# Fitting an antibody to an acidic patch on an MmcQ/YjbR protein

Carboxylates are costly to bury. They hold water tightly, and a binder that displaces that water has to offer something in return. That is the problem posed by this site on an MmcQ/YjbR family DNA-binding protein from Bacteroidota: a surface made mostly of loops, with aspartates and glutamates crowded among serines, tyrosines and prolines.

Target: MDVFYSPYLNFLRQTVEHLPAVTEKLCFETPAFYVNDKLFARIREDGETLVINTEERDKWIEEDPDTFYITDHYLKSKYMLISLSSVKQVTLKELLTRAWKNRAPKKLLKLFEENNE

Starting antibody Fv: VH: EVQLLESGGGLVQPGGSLRLSCAASGFTFKSSAMSWVRQAPGKGLEWVSSIDASSGYTYYADSVKGRFTISRDNSKNTLYLQMNSLRAEDTAVYYCARLGSLEIHHGYPMDVWGQGTTVTVSS VL: QAVLTQPASLSASPGASASLTCTLRSGFSVGNNRIYWYQQKPGSPPQYLLRYGSDSDKQQGSGVPSRFSGSKDASANAGILLISGLQSEDEADYYCMIRRGPVYVFGGGTKLTVL

Modelled complex:
């Protein structure tokens, strides 16, 4: 039985810990982050690729195709792949927050935005 | 010491098959993406195929899709390339390469290469 | 049309500098791509030299001398490998590469002759 390892996992946990109502549980045997039982990010089995919910996939892929991409599996979804070894921390923080917002219930999102003015 | 050693090359007729192996040592093989890159005689480098460290995703150059299959056995630290329906244009030295490392902000260079194994497809 | 185009050959004198170009096809922007560079000496496998995205987003390969450096020429839509203080052992083939997600593309290579 293999223990999951990623050098990025602590950073991901720290980044999402200030976001309300985030839960971490396993998805396909790797850590995944949910809000309102909706997945917004998970790390893949390689420990180096993040699957993230986004409304702006084409923009990110155009701006940094080395880092941001999809495979056929994600073609008809609102998820994008992030190469964690090449993404900048500031950009990753922004994307995680946006992904959480995309999946958060409206009431929770309203409270979050009022508290962070 | 990080090492990659290819084997399984040889002479084969068009339409034939070969299976290449790449033995890896000196690093955590299961945590690295791996690649095959080939070089025809007197020609440049051509990416052939890659496989993620995770157990599902494989990627192929258009020139080999449907004919070649990349795979890995993490318990044996070994990468494979099954080559079917071989053609004369597949004649090349085939290199095994490691894609990056688990170092933060390292990117994805092909940072370790084997010495290569020669495949000759000839009637 | 090839995605990455490199001149087939280049000659330079010992002690001089060589500037090797890697031009991206129309539809690709050098500003949006990290350019990876590899050196291959006769009879040997390629070796990773460096990656260049910008002055704040670059990496020198292990053991690669600082006289090897990367840059970009946006007006030419090209990545550049600069080799200063040329030595005879720099005579080799040089390949550029880009990564588009899990897919990799090499240039055709430049043979550098030092004479």
């Amino acid at each position: 039985m293999d223990v999951f390892y990623s050098p990025y996992l602590n950073f991901l946990r720290q980044t999402v810990e200030h976001l309300p109502a985030v839960t971490e549980k396993l998805c396909f045997e790797t850590p995944a982050f949910y809000v309102n039982d909706k997945l917004f990010a998970r790390i893949r089995e390689d420990g180096e690729t993040l699957v993230i919910n986004t409304e702006e996939r084409d923009k990110w892929i155009e701006e940094d195709p080395d880092t941001f991409y999809i495979t056929d599996h994600y073609l008809k979804s609102k998820y994008m792949l992030i190469s964690l070894s090449s993404v900048k921390q500031v950009t990753l923080k922004e994307l995680l927050t946006r992904a959480w917002k995309n999946r958060a219930p409206k009431k929770l999102l309203k409270l979050f935005e009022e508290n962070n003015e | 010491e990080v090492q990659l050693l290819e084997s399984g090359g040889g002479l084969v007729q068009p339409g034939g098959s070969l299976r290449l192996s790449c033995a890896a040592s000196g690093f955590t093989f299961k945590s690295s993406a791996m690649s095959w890159v080939r070089q025809a005689p007197g020609k440049g480098l051509e990416w052939v195929s890659s496989i993620d460290a995770s157990s599902g995703y494989t990627y192929y150059a258009d020139s080999v899709k449907g004919r070649f299959t990349i795979s890995r056995d993490n318990s044996k630290n070994t990468l494979y390339l099954q080559m079917n329906s071989l053609r004369a244009e597949d004649t090349a030295v085939y290199y095994c390469a490691r894609l990056g490392s688990l170092e933060i902000h390292h990117g994805y260079p092909m940072d370790v290469w084997g010495q290569g194994t020669t495949v000759t497809v000839s009637s | 049309q090839a995605v990455l185009t490199q001149p087939a050959s280049l000659s330079a004198s010992p002690g001089a500098s060589a500037s090797l170009t890697c031009t991206l096809r129309s539809g690709f922007s050098v500003g949006n791509n990290r350019i990876y560079w590899y050196q291959q000496k006769p009879g040997s496998p390629p070796q990773y030299l460096l990656r260049y995205g910008s002055d704040s987003d670059k990496q020198q390969g292990s053991g690669v001398p600082s006289r090897f450096s990367g840059s970009k020429d946006a007006s030419a839509n090209a990545g550049i490998l600069l080799i200063s203080g040329l030595q005879s052992e720099d005579e080799a083939d040089y390949y550029c590469m880009i990564r588009r997600g899990p897919v990799y593309v090499f240039g055709g290579g430049t043979k550098l002759t030092v004479l």

HC and LC mark the binder's heavy and light chains, and numbering runs sequentially along each chain. All structures and binding effects here come from computation rather than measurement. Each variant is built on the best design so far, the baseline, and compared with it.

## 1. HC Tyr108 and LC Arg100

In the binder's two CDR3 loops, asparagine in place of HC Tyr108, with tryptophan in place of LC Arg100, greatly weakens predicted binding. The tyrosine hydrogen-bonds to the side chain and backbone of target Glu48 and rests against Ser83 and Ser85, while the arginine only grazes target Pro65. The variant cannot be placed reliably on the target. Asparagine may be too short to reach Glu48, but either swap could be responsible.

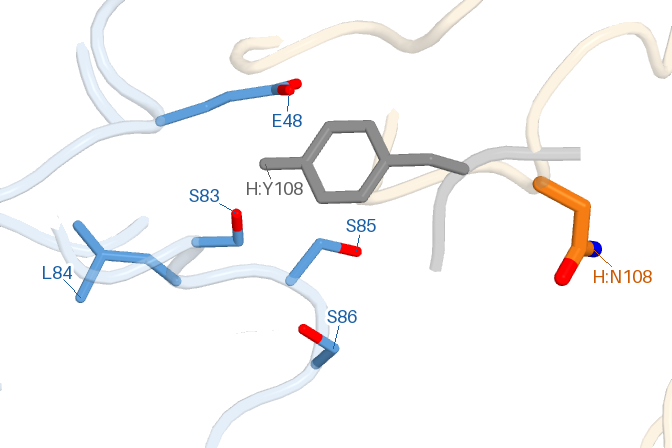
Asparagine (orange) in place of HC Tyr108 (gray), overlaid on the baseline pose, with target Glu48, Ser83 and Ser85 (blue). These views use one predicted model apiece and draw its polar contacts as dashes; the text goes by what most predictions agree on, which may be fewer bonds.

## 2. HC Glu103 and HC His105

With lysine in place of HC Glu103 and phenylalanine in place of HC His105, the modelled association seems to deteriorate sharply. Both original CDR-H3 residues merely skim the target, around Tyr8 and Ser85. Such light contacts do not explain why the variant lacks a convincing pose.

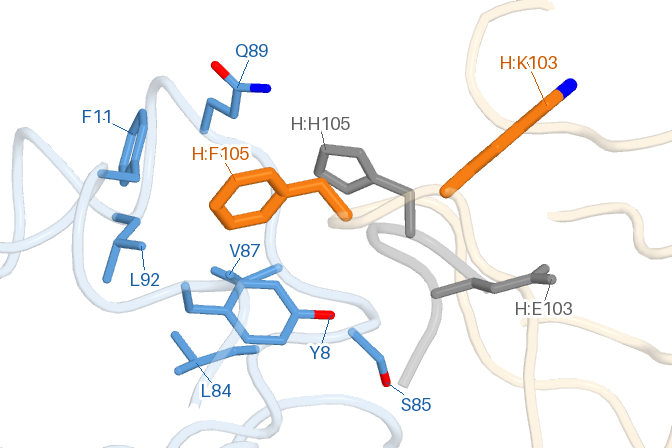
Lysine at HC 103 and phenylalanine at HC 105, with target Tyr8, Ser85, Val87 and Gln89.

## 3. HC Lys30 and LC Gly101

Let's talk about threonine in place of HC Lys30 and phenylalanine in place of LC Gly101. Together they badly hurt predicted binding. The CDR-H1 lysine forms a salt bridge with target Asp2, and the CDR-L3 glycine hydrogen-bonds to target Pro65, backbone to backbone. No dependable complex emerges afterward, perhaps because of the missing charge, the added bulk or both.

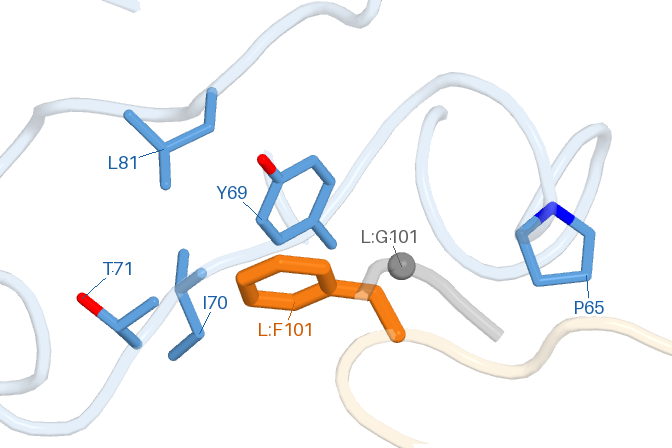
Phenylalanine in place of LC Gly101, overlaid on the baseline pose, with target Pro65 and Tyr69.

## 4. HC Tyr108

In CDR-H3, isoleucine in place of HC Tyr108 greatly weakens computed binding, leaving the pose uncertain. This single swap shows that the position matters on its own. Isoleucine's side chain cannot hydrogen-bond to target Glu48, which suggests that hydrophobic bulk is not enough here.

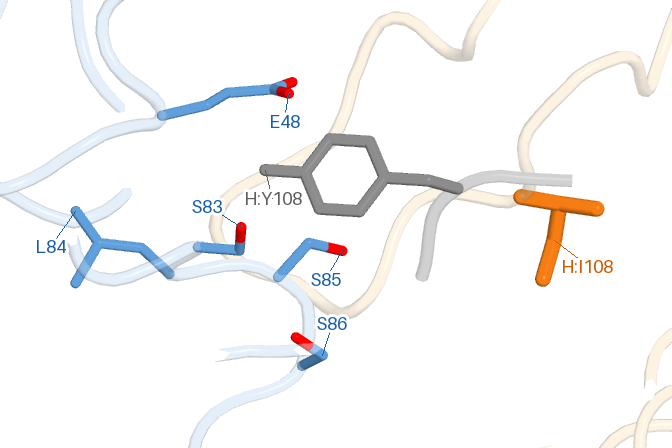
Isoleucine in place of HC Tyr108, overlaid on the baseline pose, with target Glu48, Ser83 and Ser85.

## 5. LC Tyr36

With methionine in place of LC Tyr36, the predicted association appears far worse. This CDR-L1 tyrosine only brushes target Asp66, yet the variant has no trustworthy pose. The ring might support neighboring binder loops, but its target contact does not account for the loss.

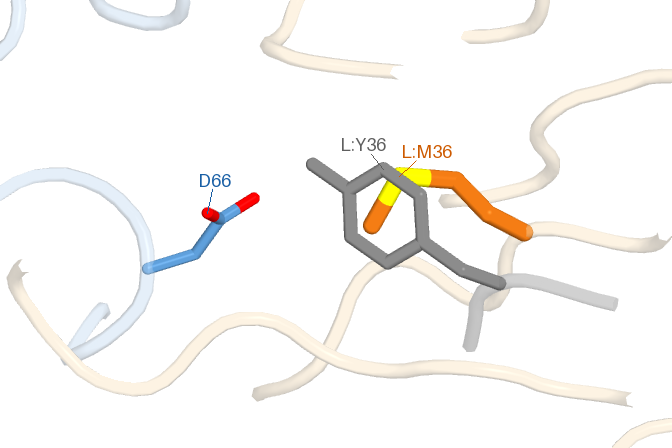
Methionine in place of LC Tyr36, with target Asp66.

## 6. HC Ser31 and LC Arg34

Consider glycine in place of HC Ser31 and lysine in place of LC Arg34. The pair greatly helps predicted binding, and both swaps enter the baseline.

In CDR-L1, lysine keeps arginine's contacts: salt bridges to target Asp64 and Asp66, and hydrogen bonds to Thr67 and the Ser86 backbone. In CDR-H1, glycine lightly touches target Glu48, whereas serine has no steady partner. LC Tyr36 also settles against target Asp66. Lysine's smaller charged tip may fit the acidic loop better, or glycine may let its own loop relax. These modest changes do not fully explain the gain, and neither swap can claim it alone.

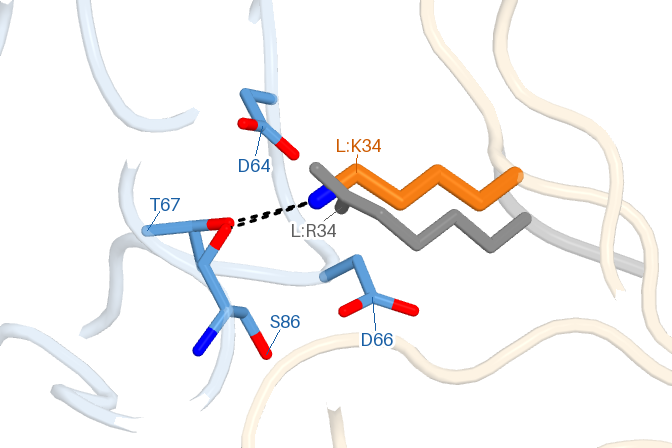
Lysine in place of LC Arg34, with target Asp64, Asp66, Thr67 and Ser86.

## 7. HC Asp52

In CDR-H2, arginine in place of HC Asp52 severely weakens modelled binding. The aspartate sits close to the like charge of target Asp46, but also forms a salt bridge with target Arg44. Reversing its charge leaves no reliable pose, probably because a bulky cation now faces Arg44. Even on an acidic surface, a residue's key partner can be basic.

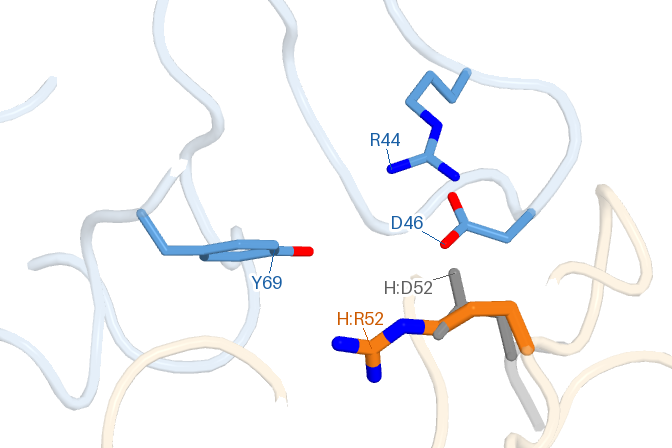
Arginine in place of HC Asp52, overlaid on the baseline pose, with target Arg44, Asp46 and Tyr69.

## 8. HC Gly31 and HC Asp52

With aspartate in place of HC Gly31 and arginine in place of HC Asp52, the computed association seems to fall off steeply. The partner for target Arg44 is again removed, and a carboxylate is added where glycine grazes target Glu48. No clear pose results. Since the arginine is damaging alone, we learn only that the aspartate fails to rescue it.

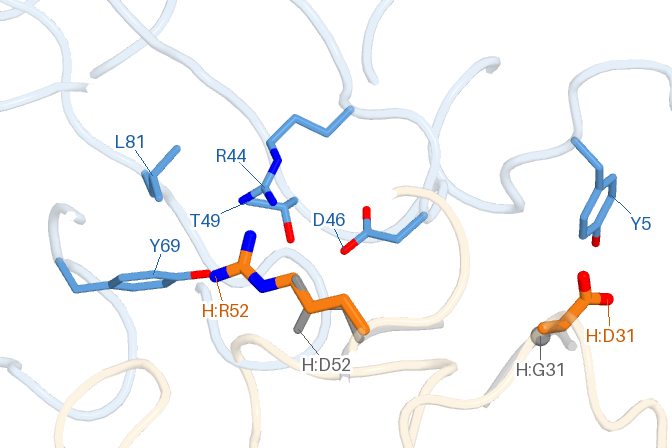
Aspartate at HC 31 and arginine at HC 52, overlaid on the baseline pose, with target Tyr5, Arg44 and Asp46.

## 9. HC Tyr108

Let's look at arginine in place of HC Tyr108. It helps predicted binding and joins the baseline.

Tyrosine offers a hydrogen bond to target Glu48 and lies against Glu48, Ser83 and Ser85. Arginine trades these for salt bridges to both Asp46 and Glu48, an exchange that comes out ahead even though LC Lys34 loses its bond to the target Ser86 backbone. Taken with the asparagine and isoleucine variants, this suggests that the position needs a long hydrogen-bond donor, with positive charge worth more than an aromatic ring.

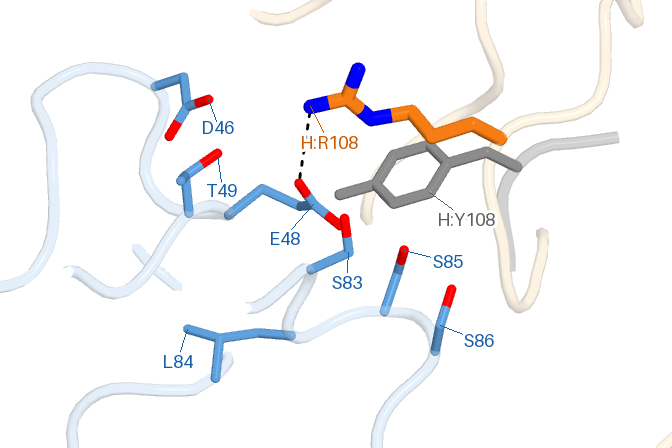
Arginine in place of HC Tyr108, with target Asp46, Glu48, Ser83 and Ser85.

## 10. HC Asp52 and LC Gly101

Across CDR-H2 and CDR-L3, arginine in place of HC Asp52, with lysine in place of LC Gly101, greatly weakens predicted binding. The original residues hold target Arg44 and the Pro65 backbone, respectively, and their replacements yield no credible complex. The arginine could explain this unaided, so the lysine's effect stays unknown.

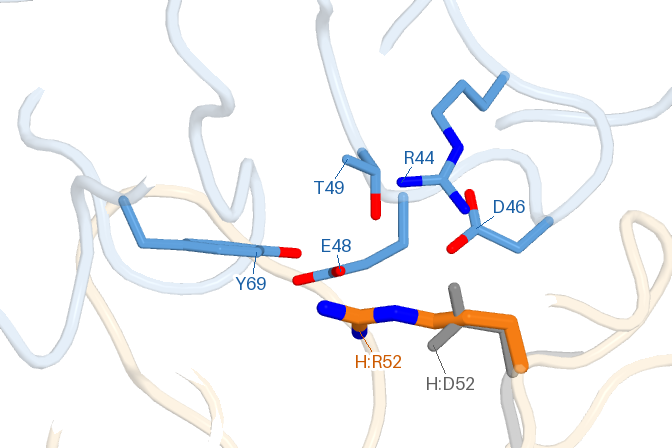
Arginine in place of HC Asp52, overlaid on the baseline pose, with target Arg44, Asp46 and Glu48.

## 11. LC Pro102

With leucine in place of LC Pro102, the modelled association seems to worsen drastically. Proline sits against target Tyr69, while the leucine variant has no well-defined pose. Both are nonpolar, so the difference may lie in proline's ring, which suits aromatic partners and could stiffen CDR-L3.

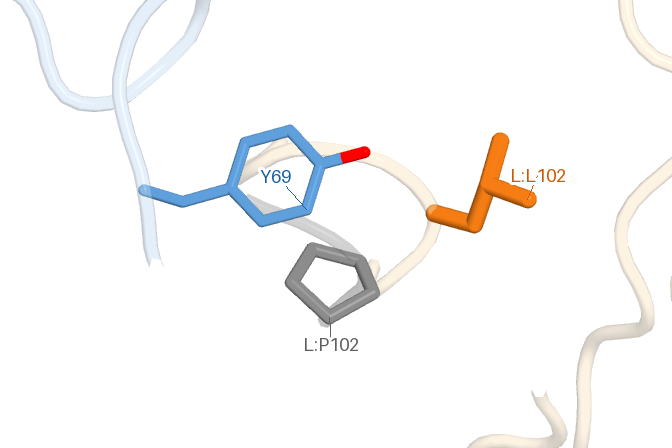
Leucine in place of LC Pro102, overlaid on the baseline pose, with target Tyr69.

## 12. HC Tyr59

Take glutamine in place of HC Tyr59. It badly hurts computed binding. This CDR-H2 tyrosine makes glancing contact with target Arg44 and Thr71, and glutamine retains only the touch on Thr71. So small a change leaves the large drop unexplained.

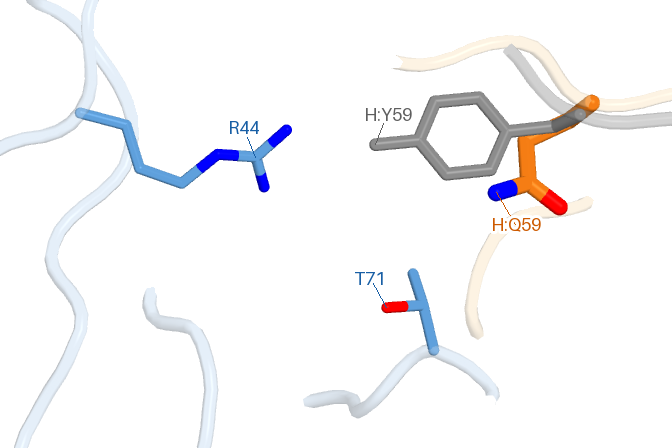
Glutamine in place of HC Tyr59, with target Arg44 and Thr71.

## 13. LC Arg99

In CDR-L3, glutamine in place of LC Arg99 sharply weakens predicted binding. Arginine lies along target Asp66, hydrogen-bonding to its backbone and to target Ser83. With glutamine, the binder's placement is uncertain. A shorter, neutral side chain probably cannot span the same partners or complement the acidic loop.

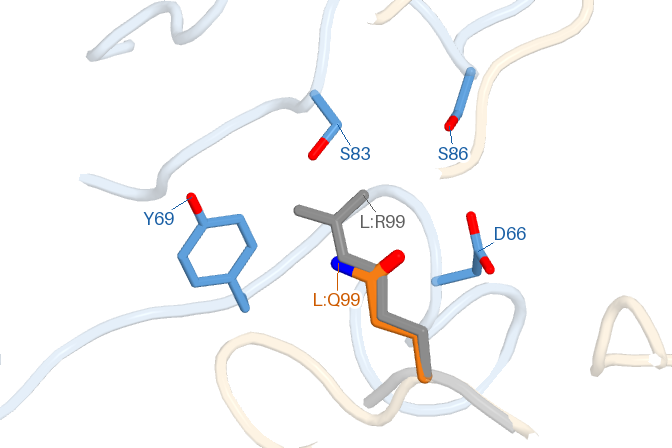
Glutamine in place of LC Arg99, overlaid on the baseline pose, with target Asp66 and Ser83.

## 14. LC Lys34

With leucine in place of LC Lys34, the predicted association seems to deteriorate severely. Lysine bridges target Asp64 and Asp66 and hydrogen-bonds to Thr67. Leucine's side chain can do neither, and no convincing pose remains. Since arginine and lysine both make these contacts, positive charge is the likely requirement.

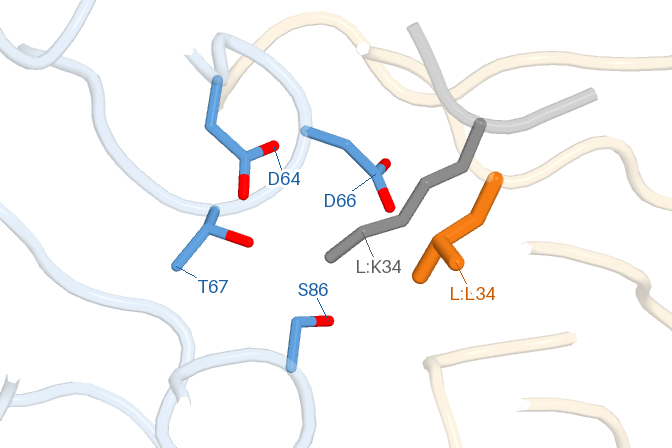
Leucine in place of LC Lys34, with target Asp64, Asp66 and Thr67.

## What this target wants

The best design is variant 9, carrying HC Gly31, HC Arg108 and LC Lys34. Its predicted binding is far better than the starting design's, with moderate confidence in the modelled interface.

Final design: VH: EVQLLESGGGLVQPGGSLRLSCAASGFTFKGSAMSWVRQAPGKGLEWVSSIDASSGYTYYADSVKGRFTISRDNSKNTLYLQMNSLRAEDTAVYYCARLGSLEIHHGRPMDVWGQGTTVTVSS VL: QAVLTQPASLSASPGASASLTCTLRSGFSVGNNKIYWYQQKPGSPPQYLLRYGSDSDKQQGSGVPSRFSGSKDASANAGILLISGLQSEDEADYYCMIRRGPVYVFGGGTKLTVL

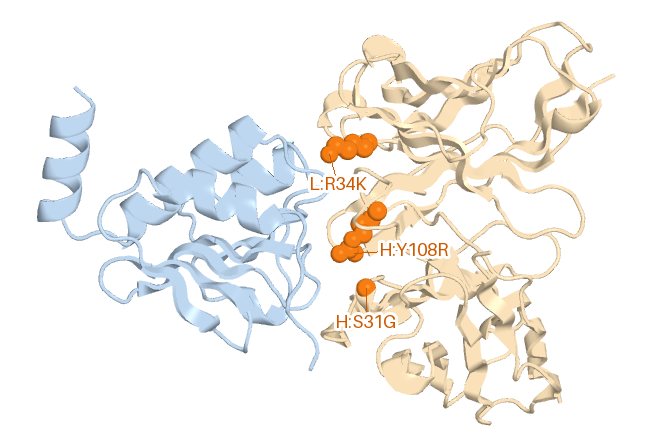
The final complex, with the target pale blue, the binder pale orange and side chains that differ from the start as orange spheres.

The predictions favor charges matched to their local partners. That means arginine at HC 108 for target Asp46 and Glu48, lysine at LC 34 for target Asp64 and Asp66, and arginine at LC 99 for target Asp66 and Ser83. HC Lys30 adds a salt bridge to target Asp2, while HC 52 is best left as aspartate, facing target Arg44.

Around these charges, the models favor keeping the compact LC Gly101 and Pro102 against target Pro65 and Tyr69, though the glycine is never tested alone. They also favor tyrosines at LC 36 and HC 59, despite their modest contacts. The swaps they advise avoiding are shorter, uncharged side chains at HC 108, LC 34 or LC 99, and arginine at HC 52, where this acidic target presents a positive charge of its own.